# Tuning a nanobody against a guanylate cyclase domain, mutation by mutation

The target is a guanylate cyclase domain-containing protein from Actinomycetota, possibly just one domain of it: MRHSFAFIDLCGFCDFADGRGDDAAAEELATLRRSVREVAPLFNVRVEKWLGDGAMLVGADSESLVGSVVAVSELHRRQGGLPVRAGIAEGEVLLLEGDGYVGRPVNLAARLCDGARPGEVLASRQGLRLPGWVTVQDKRNLEVRGFTKQVPVAAVVPRERAEREPWSLGSVVDGLAQPLRALLGSKPPDQPERPATPH

The starting binder is a nanobody: QVQLVESGGGLVQAGDSLRLSCAASGLTFPLAITGWFRQAPGREREFVASIIVLINLGYGTDSVKGRFAISRDNAKNTMYLQMNSLKPEDTAVYYCAASRKFKNPGDYDYWGQGTQVTVSS

A model of the two together, with the target as the first chain:
């Protein structure tokens, strides 16, 4: 059977917990889990496993799963949370009673998450479909343990973040654009560092 | 039942501006996505712009980028389309649409009746 898989986690959570204490760490986790629970159903995506400071997500296709992961990352960033990173892959898997999904796409998604920079959502490019509001920020090839060839990947972001003239902040003269900009500043301060790979 | 009501259409000259409103009522659940579509005579309905409601993020078709802007007032459940530098090719019936779950353009669950925008030379 063919599915899309994502792993997400919080960057720097252990250091955050050590520096800020258990109450702050618990609140950070609760915020991430609430964001995931709020977003995932809107995209027909479900949580397969909660994994400490992260989660494994499953969807029928990459378009839905990418949309859900990017939305979770965006929502968490707007709430002032730790950077989210993620890895996404699609492919054939087995569903084993008691063990869940087993296969190479699951392992690939996990390893892409490990290779993602803070705030970065990496997706394997093979078979990748993006929702219209998401675009590729960067393309690169990664050496991934357990894979004999480099894996073509894309770092994906909201189209608004990648464009010099954001859609929601264009020629609108209403106060909505002004209050949002005042709350968030002129640009996201935590935009991920990009490799020197062209789009 | 969910109802979407468009307003703000009319007859204008090329270069003018119009602001369309879409008021949503009868909501017992949050919307995931809301947007604008348009249909000119003899053409298929086409996507104009949408907002991903939870993160207040808009996107739209390239042909109106830089001229049209989309926004939403969550407290009033009202969405707006600001249309600047209007051209005769923007003449169409404009429809507000929305969905409870994320959907690709064209597959939205709820649709308004439409408002006519006519741009003369």
């Amino acid at each position: 059977m063919r599915h899309s898989f994502a792993f997400i986690d919080l960057c720097g959570f252990c250091d955050f917990a050590d520096g800020r204490g258990d109450d702050a760490a618990a609140e950070e986790l609760a915020t991430l889990r609430r964001s995931v629970r709020e977003v995932a159903p809107l995209f027909n995506v479900r949580v397969e496993k909660w994994l400490g400071d992260g989660a494994m997500l499953v969807g029928a296709d990459s378009e839905s799963l990418v949309g859900s992961v990017v939305a979770v990352s965006e929502l968490h960033r707007r709430q002032g949370g730790l950077p989210v990173r993620a890895g996404i892959a699609e492919g054939e898997v087995l569903l084993l009673e008691g063990d869940g999904y087993v296969g190479r796409p699951v392992n690939l998604a996990a390893r892409l998450c490990d290779g993602a920079r803070p705030g970065e959502v990496l997706a394997s490019r093979q078979g990748l479909r993006l929702p219209g509001w998401v675009t590729v920020q960067d393309k690169r090839n990664l050496e991934v343990r357990g894979f004999t060839k480099q894996v073509p990947v894309a770092a994906v972001v909201p189209r608004e973040r990648a464009e010099r003239e954001p859609w929601s902040l264009g020629s609108v003269v209403d106060g909505l654009a002004q209050p949002l900009r005042a709350l968030l500043g002129s640009k996201p301060p935590d935009q991920p560092e990009r490799p020197a790979t062209p789009h | 039942q969910v109802q979407l009501v468009e307003s703000g259409g009319g007859l204008v000259q090329a270069g003018d501006s119009l602001r369309l409103s879409c008021a949503a009522s009868g909501l017992t659940f949050p919307l995931a996505i809301t947007g604008w579509f348009r249909q000119a005579p003899g053409r298929e309905r086409e996507f104009v712009a949408s907002i991903i409601v939870l993160i207040n993020l808009g996107y739209g078709t390239d042909s109106v980028k830089g001229r049209f802007a989309i926004s939403r007032d969550n407290a009033k459940n009202t969405m707006y389309l600001q249309m600047n530098s209007l051209k005769p090719e923007d003449t169409a019936v404009y429809y507000c649409a929305a969905s409870r779950k994320f959907k690709n353009p064209g597959d939205y669950d709820y649709w308004g009746q439409g408002t006519q925008v006519t741009v003369s030379s």

Both chains are numbered sequentially, without an antibody numbering scheme. Every structure and outcome here comes from prediction, and nothing has been measured.

The target's site combines hydrophobic helix residues (V39, L42, F43, A71 and L75) with a loop carrying P131, G132 and W133, plus several glutamates. The nanobody's CDR2 loop gathers around target W133 and reaches onto the helices, while CDR3 meets the target's L42 to N44 stretch. Each round mutates the parent sequence, meaning the best design so far.

## Round 1: I52K

I52K, in CDR2, scores far below the parent sequence. The isoleucine rests against target W133, whereas the lysine variant cannot be placed on the target with confidence. A charge is probably unwelcome beside that ring.

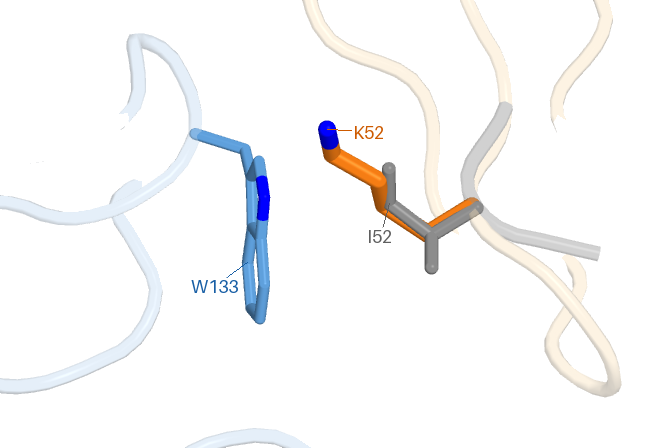
I52K laid onto the parent's pose near target W133, with the old side chain gray, the new one orange and the target's residues blue. Here and below, any dashes link polar atoms that lie close in one sampled model; the description keeps to bonds found in a majority of the models.

## Round 2: I52G

I52G is predicted to destabilize the complex severely. Again, no reliable pose emerges. Glycine has no side chain to offer target W133, and it may also loosen the loop.

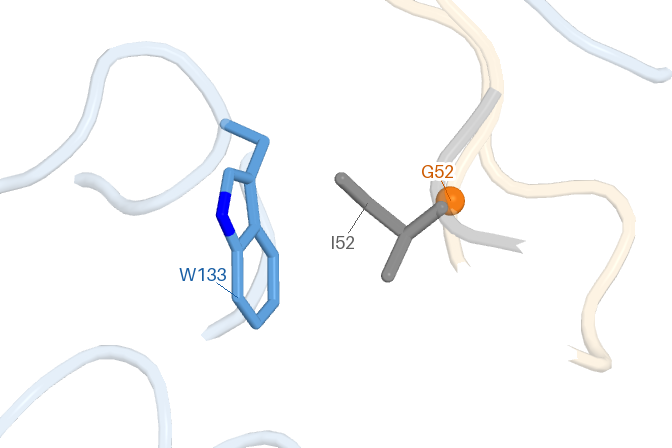
I52G laid onto the parent's pose, beside target W133.

## Round 3: F102L

In CDR3, F102L scores below the parent sequence. The phenylalanine makes a backbone-to-backbone hydrogen bond with target L42 and touches target F43, P131 and W133. Leucine keeps only the bond and the F43 contact, apparently lacking the reach for the rest. The pose shifts, and binder N104 loses its hydrogen bond to target E63.

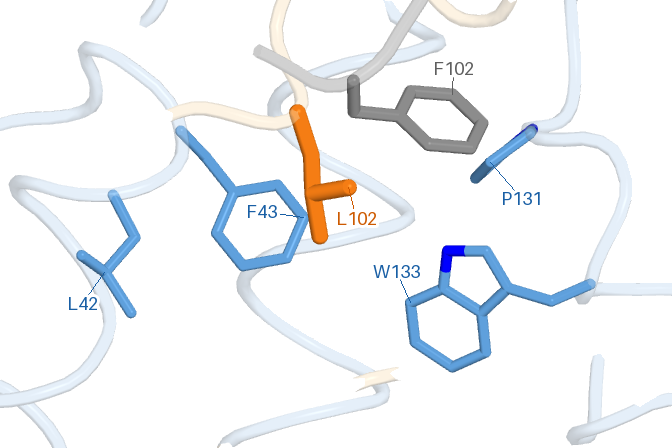
F102L with target L42, F43, P131 and W133.

## Round 4: Y59H

The CDR2 mutation Y59H is predicted to destabilize the complex. Histidine preserves tyrosine's packing against target G132 and W133 and even adds a hydrogen bond to the G132 backbone. However, the binder moves, parting its A49 from target W167 and breaking the bond from its N104 to target E63. Those losses may outweigh the local gain.

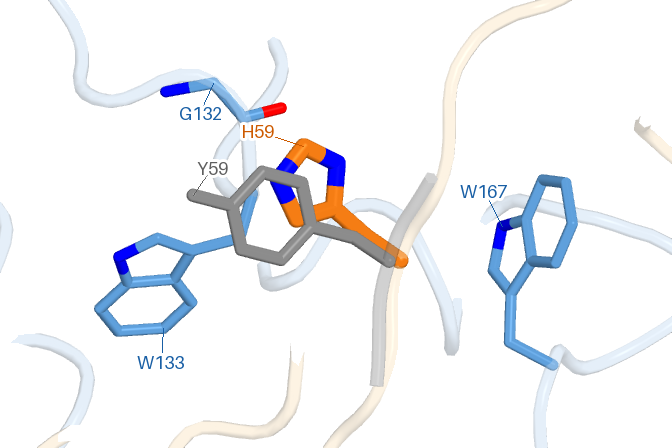
Y59H with target G132, W133 and W167.

## Round 5: K101V

K101V, in CDR3, scores above the parent sequence and is carried forward. Lysine's hydrogen bond to target N44 gives way to valine packing against target F43, suggesting that this spot prefers a compact hydrophobic group. As the pose adjusts, binder K65 also meets target E165 and hydrogen-bonds to its backbone.

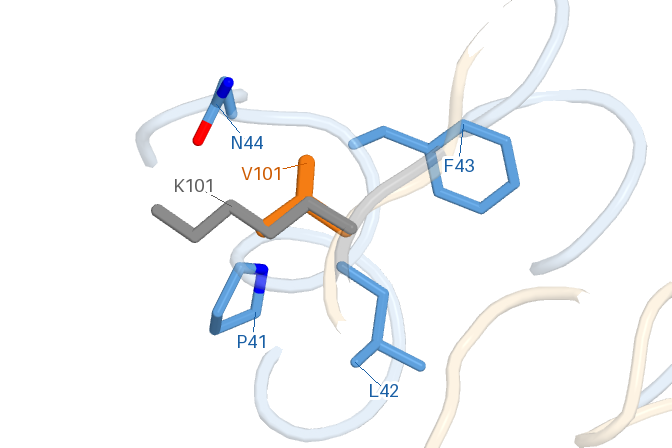
K101V with target P41, L42, F43 and N44.

## Round 6: Y110H

With Y110H in CDR3, the design scores below the new parent sequence. Neither side chain holds a consistent contact with the target, so direct contacts don't explain the result. The effect may be indirect, as the pose changes and binder K65 loses its bond to the target E165 backbone.

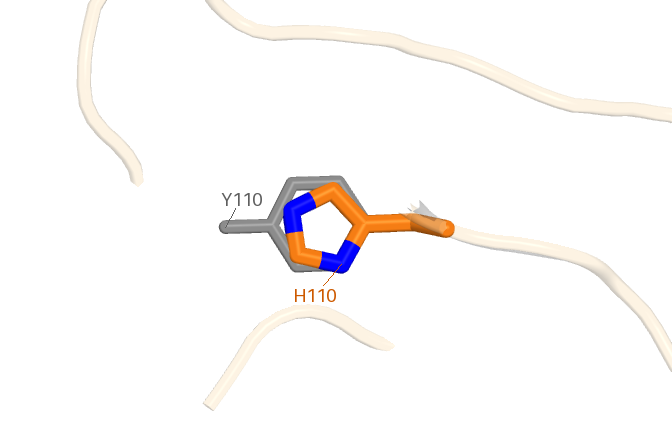
Y110H, with the parent laid onto the new pose and no target residue close enough to draw.

## Round 7: F102W

F102W is predicted to stabilize the complex, and it joins K101V in the parent sequence. Tryptophan retains the backbone bond to target L42 and the packing on target F43 and P131, while trading target W133 for E63 and S64. Its broader ring plausibly covers this patch better. In the shifted pose, binder V101 also touches target N44, although binder K65 gives up its bond to target E165.

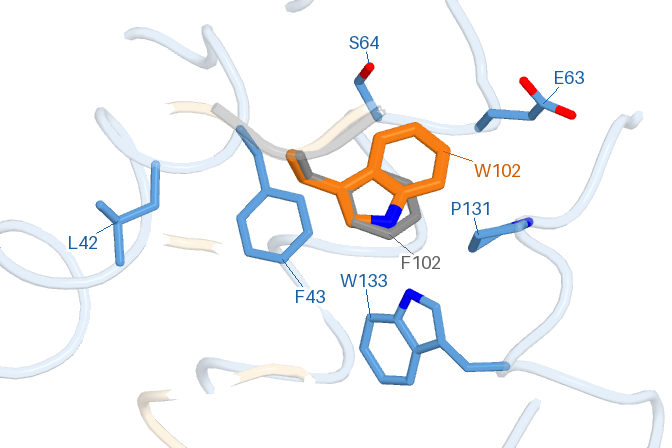
F102W with target L42, F43, E63, S64, P131 and W133.

## Round 8: I52F

Back in CDR2, I52F scores far below the parent sequence. Where isoleucine touches just target W133, phenylalanine also reaches target L42, F43 and A71. But the binder is displaced, pulling its V101 off target F43 and its W102 off target S64. The ring seems to win its own contacts at the expense of CDR3.

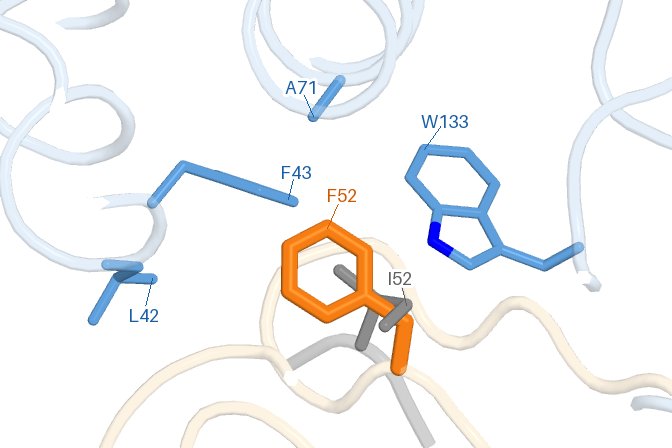
I52F among target L42, F43, A71 and W133.

## Round 9: L54V

L54V, also in CDR2, is predicted to stabilize the complex and is kept. In the parent sequence, leucine lies against target E38, V39, L42 and L75. Valine lets go of L75 and holds the others as the pose shifts. The contacts alone don't explain the gain, though a shorter side chain may sit more comfortably against the helix.

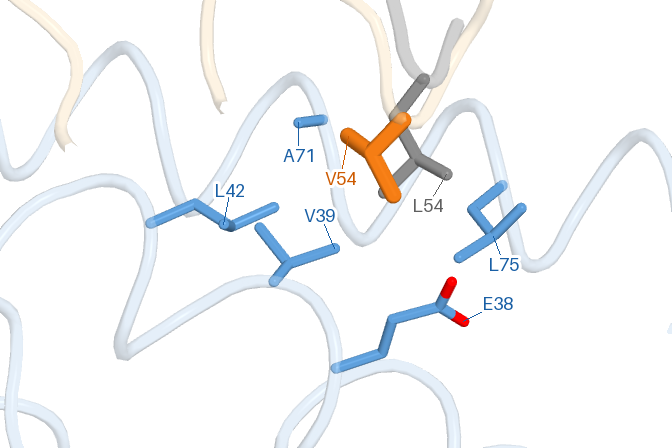
L54V with target E38, V39, L42, A71 and L75.

## Round 10: N56V

The CDR2 mutation N56V is predicted to destabilize the complex greatly. Asparagine only grazes target R78, whereas valine engages V172 and L183 in the target's C-terminal stretch. Other binder residues pick up target L169 and G170, but binder V54 loses target E38 and binder L57 loses target P158. The added hydrophobic surface may draw that stretch in and disturb the main site.

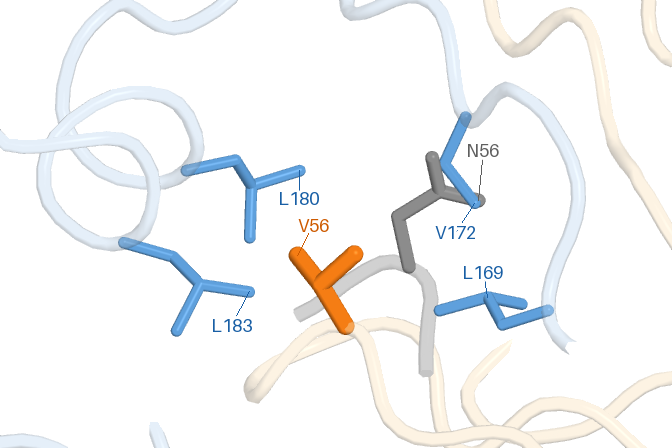
N56V with target L169, V172, L180 and L183, the parent laid onto the new pose.

## Round 11: L57P

Next door, L57P scores far below the parent sequence. Leucine nestles against target W133 and P158, while proline merely brushes target R78 and E160. The pose shifts, bringing binder F68 against target W167. The lost packing probably matters, and proline's constrained backbone may also distort CDR2.

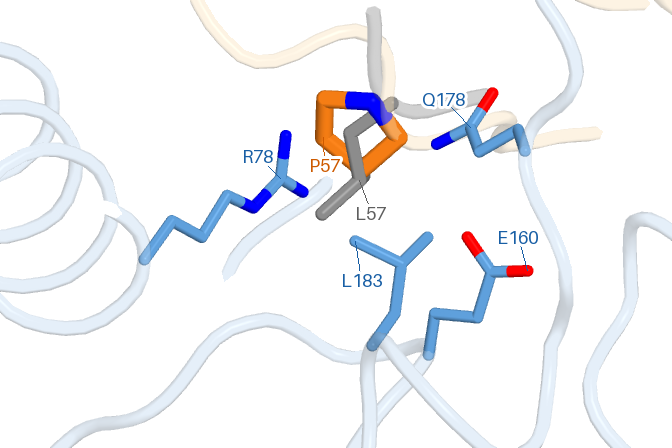
L57P with target R78, E160, Q178 and L183, the parent overlaid on the new pose.

## Round 12: L57V

L57V scores about level with the parent sequence, which stays as it is. Valine exchanges target W133 and P158 for E160, and binder I70 gains a backbone hydrogen bond with target L169. These changes appear to cancel out.

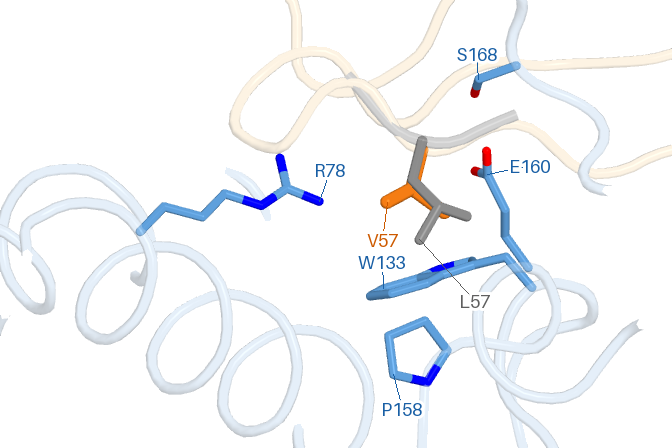
L57V with target R78, W133, P158 and E160, the parent overlaid on the new pose.

## Round 13: W102Y

W102Y leaves predicted stability essentially unchanged, so tryptophan stays. Tyrosine keeps the backbone bond to target L42 and the contacts with target F43 and P131, swapping target E63 and S64 for W133. Every aromatic tried here reaches target P131, which may be what sets them apart from leucine.

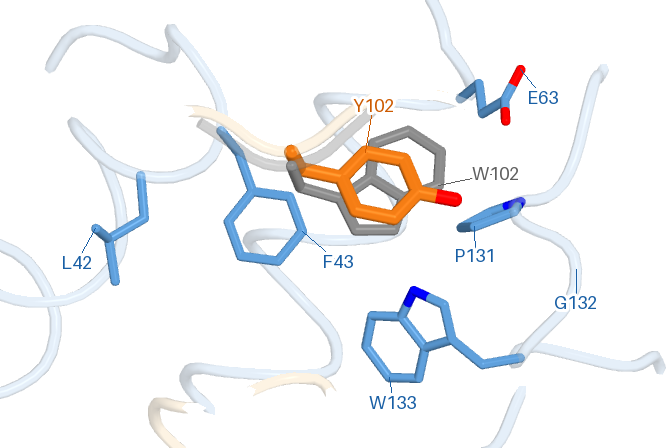
W102Y with target L42, F43, E63, P131 and W133, the parent overlaid on the new pose.

## Round 14: L57F

L57F scores on a par with the parent sequence and is not adopted. Phenylalanine holds leucine's contacts with target W133 and P158 and, in a shifted pose, adds target R161. The extra surface brings no evident benefit.

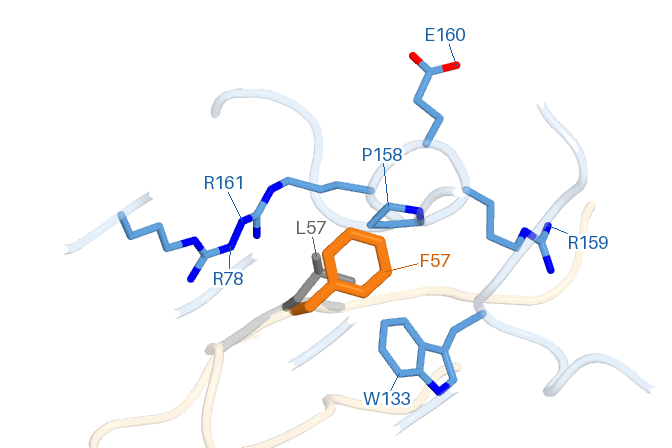
L57F with target W133, P158, E160 and R161, the parent overlaid on the new pose.

## Round 15: A32T

In CDR1, A32T is predicted to destabilize the complex. Both side chains touch target L42, and binder Y80 gains a contact with target V172, so the contacts offer no clear cause. Threonine's bulk or hydroxyl may fit poorly beside the target's leucine.

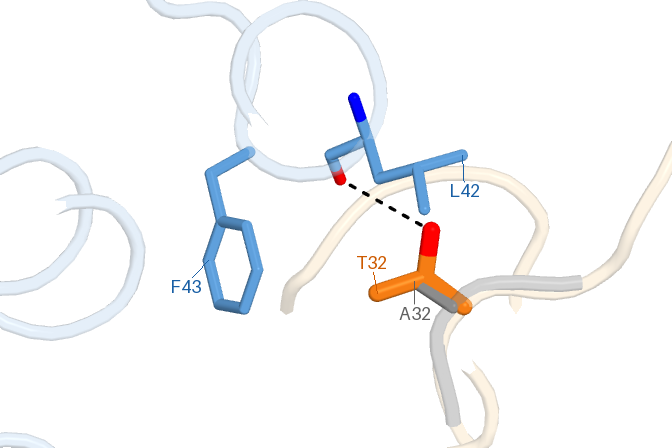
A32T with target L42 and F43, the parent overlaid on the new pose.

## Round 16: L57I

With L57I, the design scores much the same as the parent sequence, and leucine remains. Isoleucine keeps target P158 and trades target W133 for E160, while binder I70 again bonds to the target L169 backbone. Touching W133 from this position looks optional.

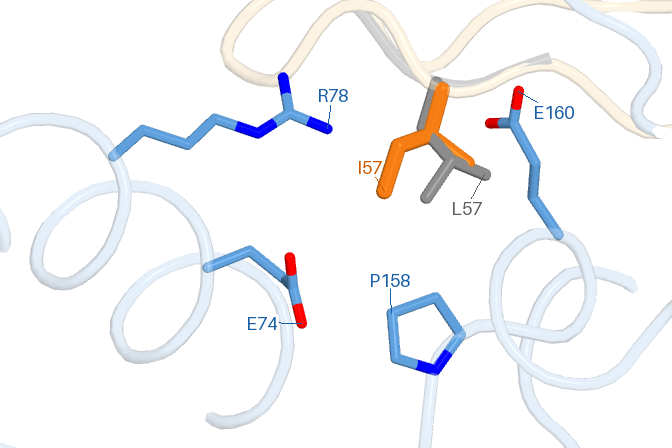
L57I with target E74, R78, P158 and E160, the parent overlaid on the new pose.

## The resulting design

The best design carries L54V, K101V and F102W, has a confidently predicted interface, and scores far above the start: QVQLVESGGGLVQAGDSLRLSCAASGLTFPLAITGWFRQAPGREREFVASIIVVINLGYGTDSVKGRFAISRDNAKNTMYLQMNSLKPEDTAVYYCAASRVWKNPGDYDYWGQGTQVTVSS

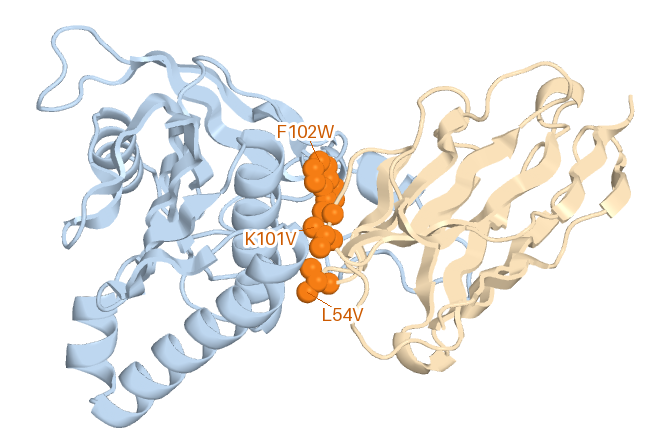
The whole final complex, with the target pale blue, the binder pale orange and the side chains that differ from the start as orange spheres.

## What this target wants from a binder

The predictions favor a largely hydrophobic interface built from CDR2 and CDR3. In CDR3, they prefer valine to lysine at 101, against target F43. At 102 they favor an aromatic, with tryptophan and tyrosine about equal, spanning target F43 and P131 while its backbone bonds to target L42.

In CDR2, fit appears to matter more than added contact. Position 52 favors isoleucine against target W133, and valine beats leucine at 54. Position 57 accepts leucine, valine, isoleucine or phenylalanine. Binder I55, never mutated, lies against target A71, E74, L75 and W133. Also untested are the hydrogen bond from binder N104 to target E63 and the salt bridge from binder K65 to target E163.

The predictions also favor leaving the binder's A32, Y59 and Y110 in place over the replacements tried. They weigh most heavily against lysine, glycine or phenylalanine at 52, valine in place of the polar asparagine at 56, and proline at 57.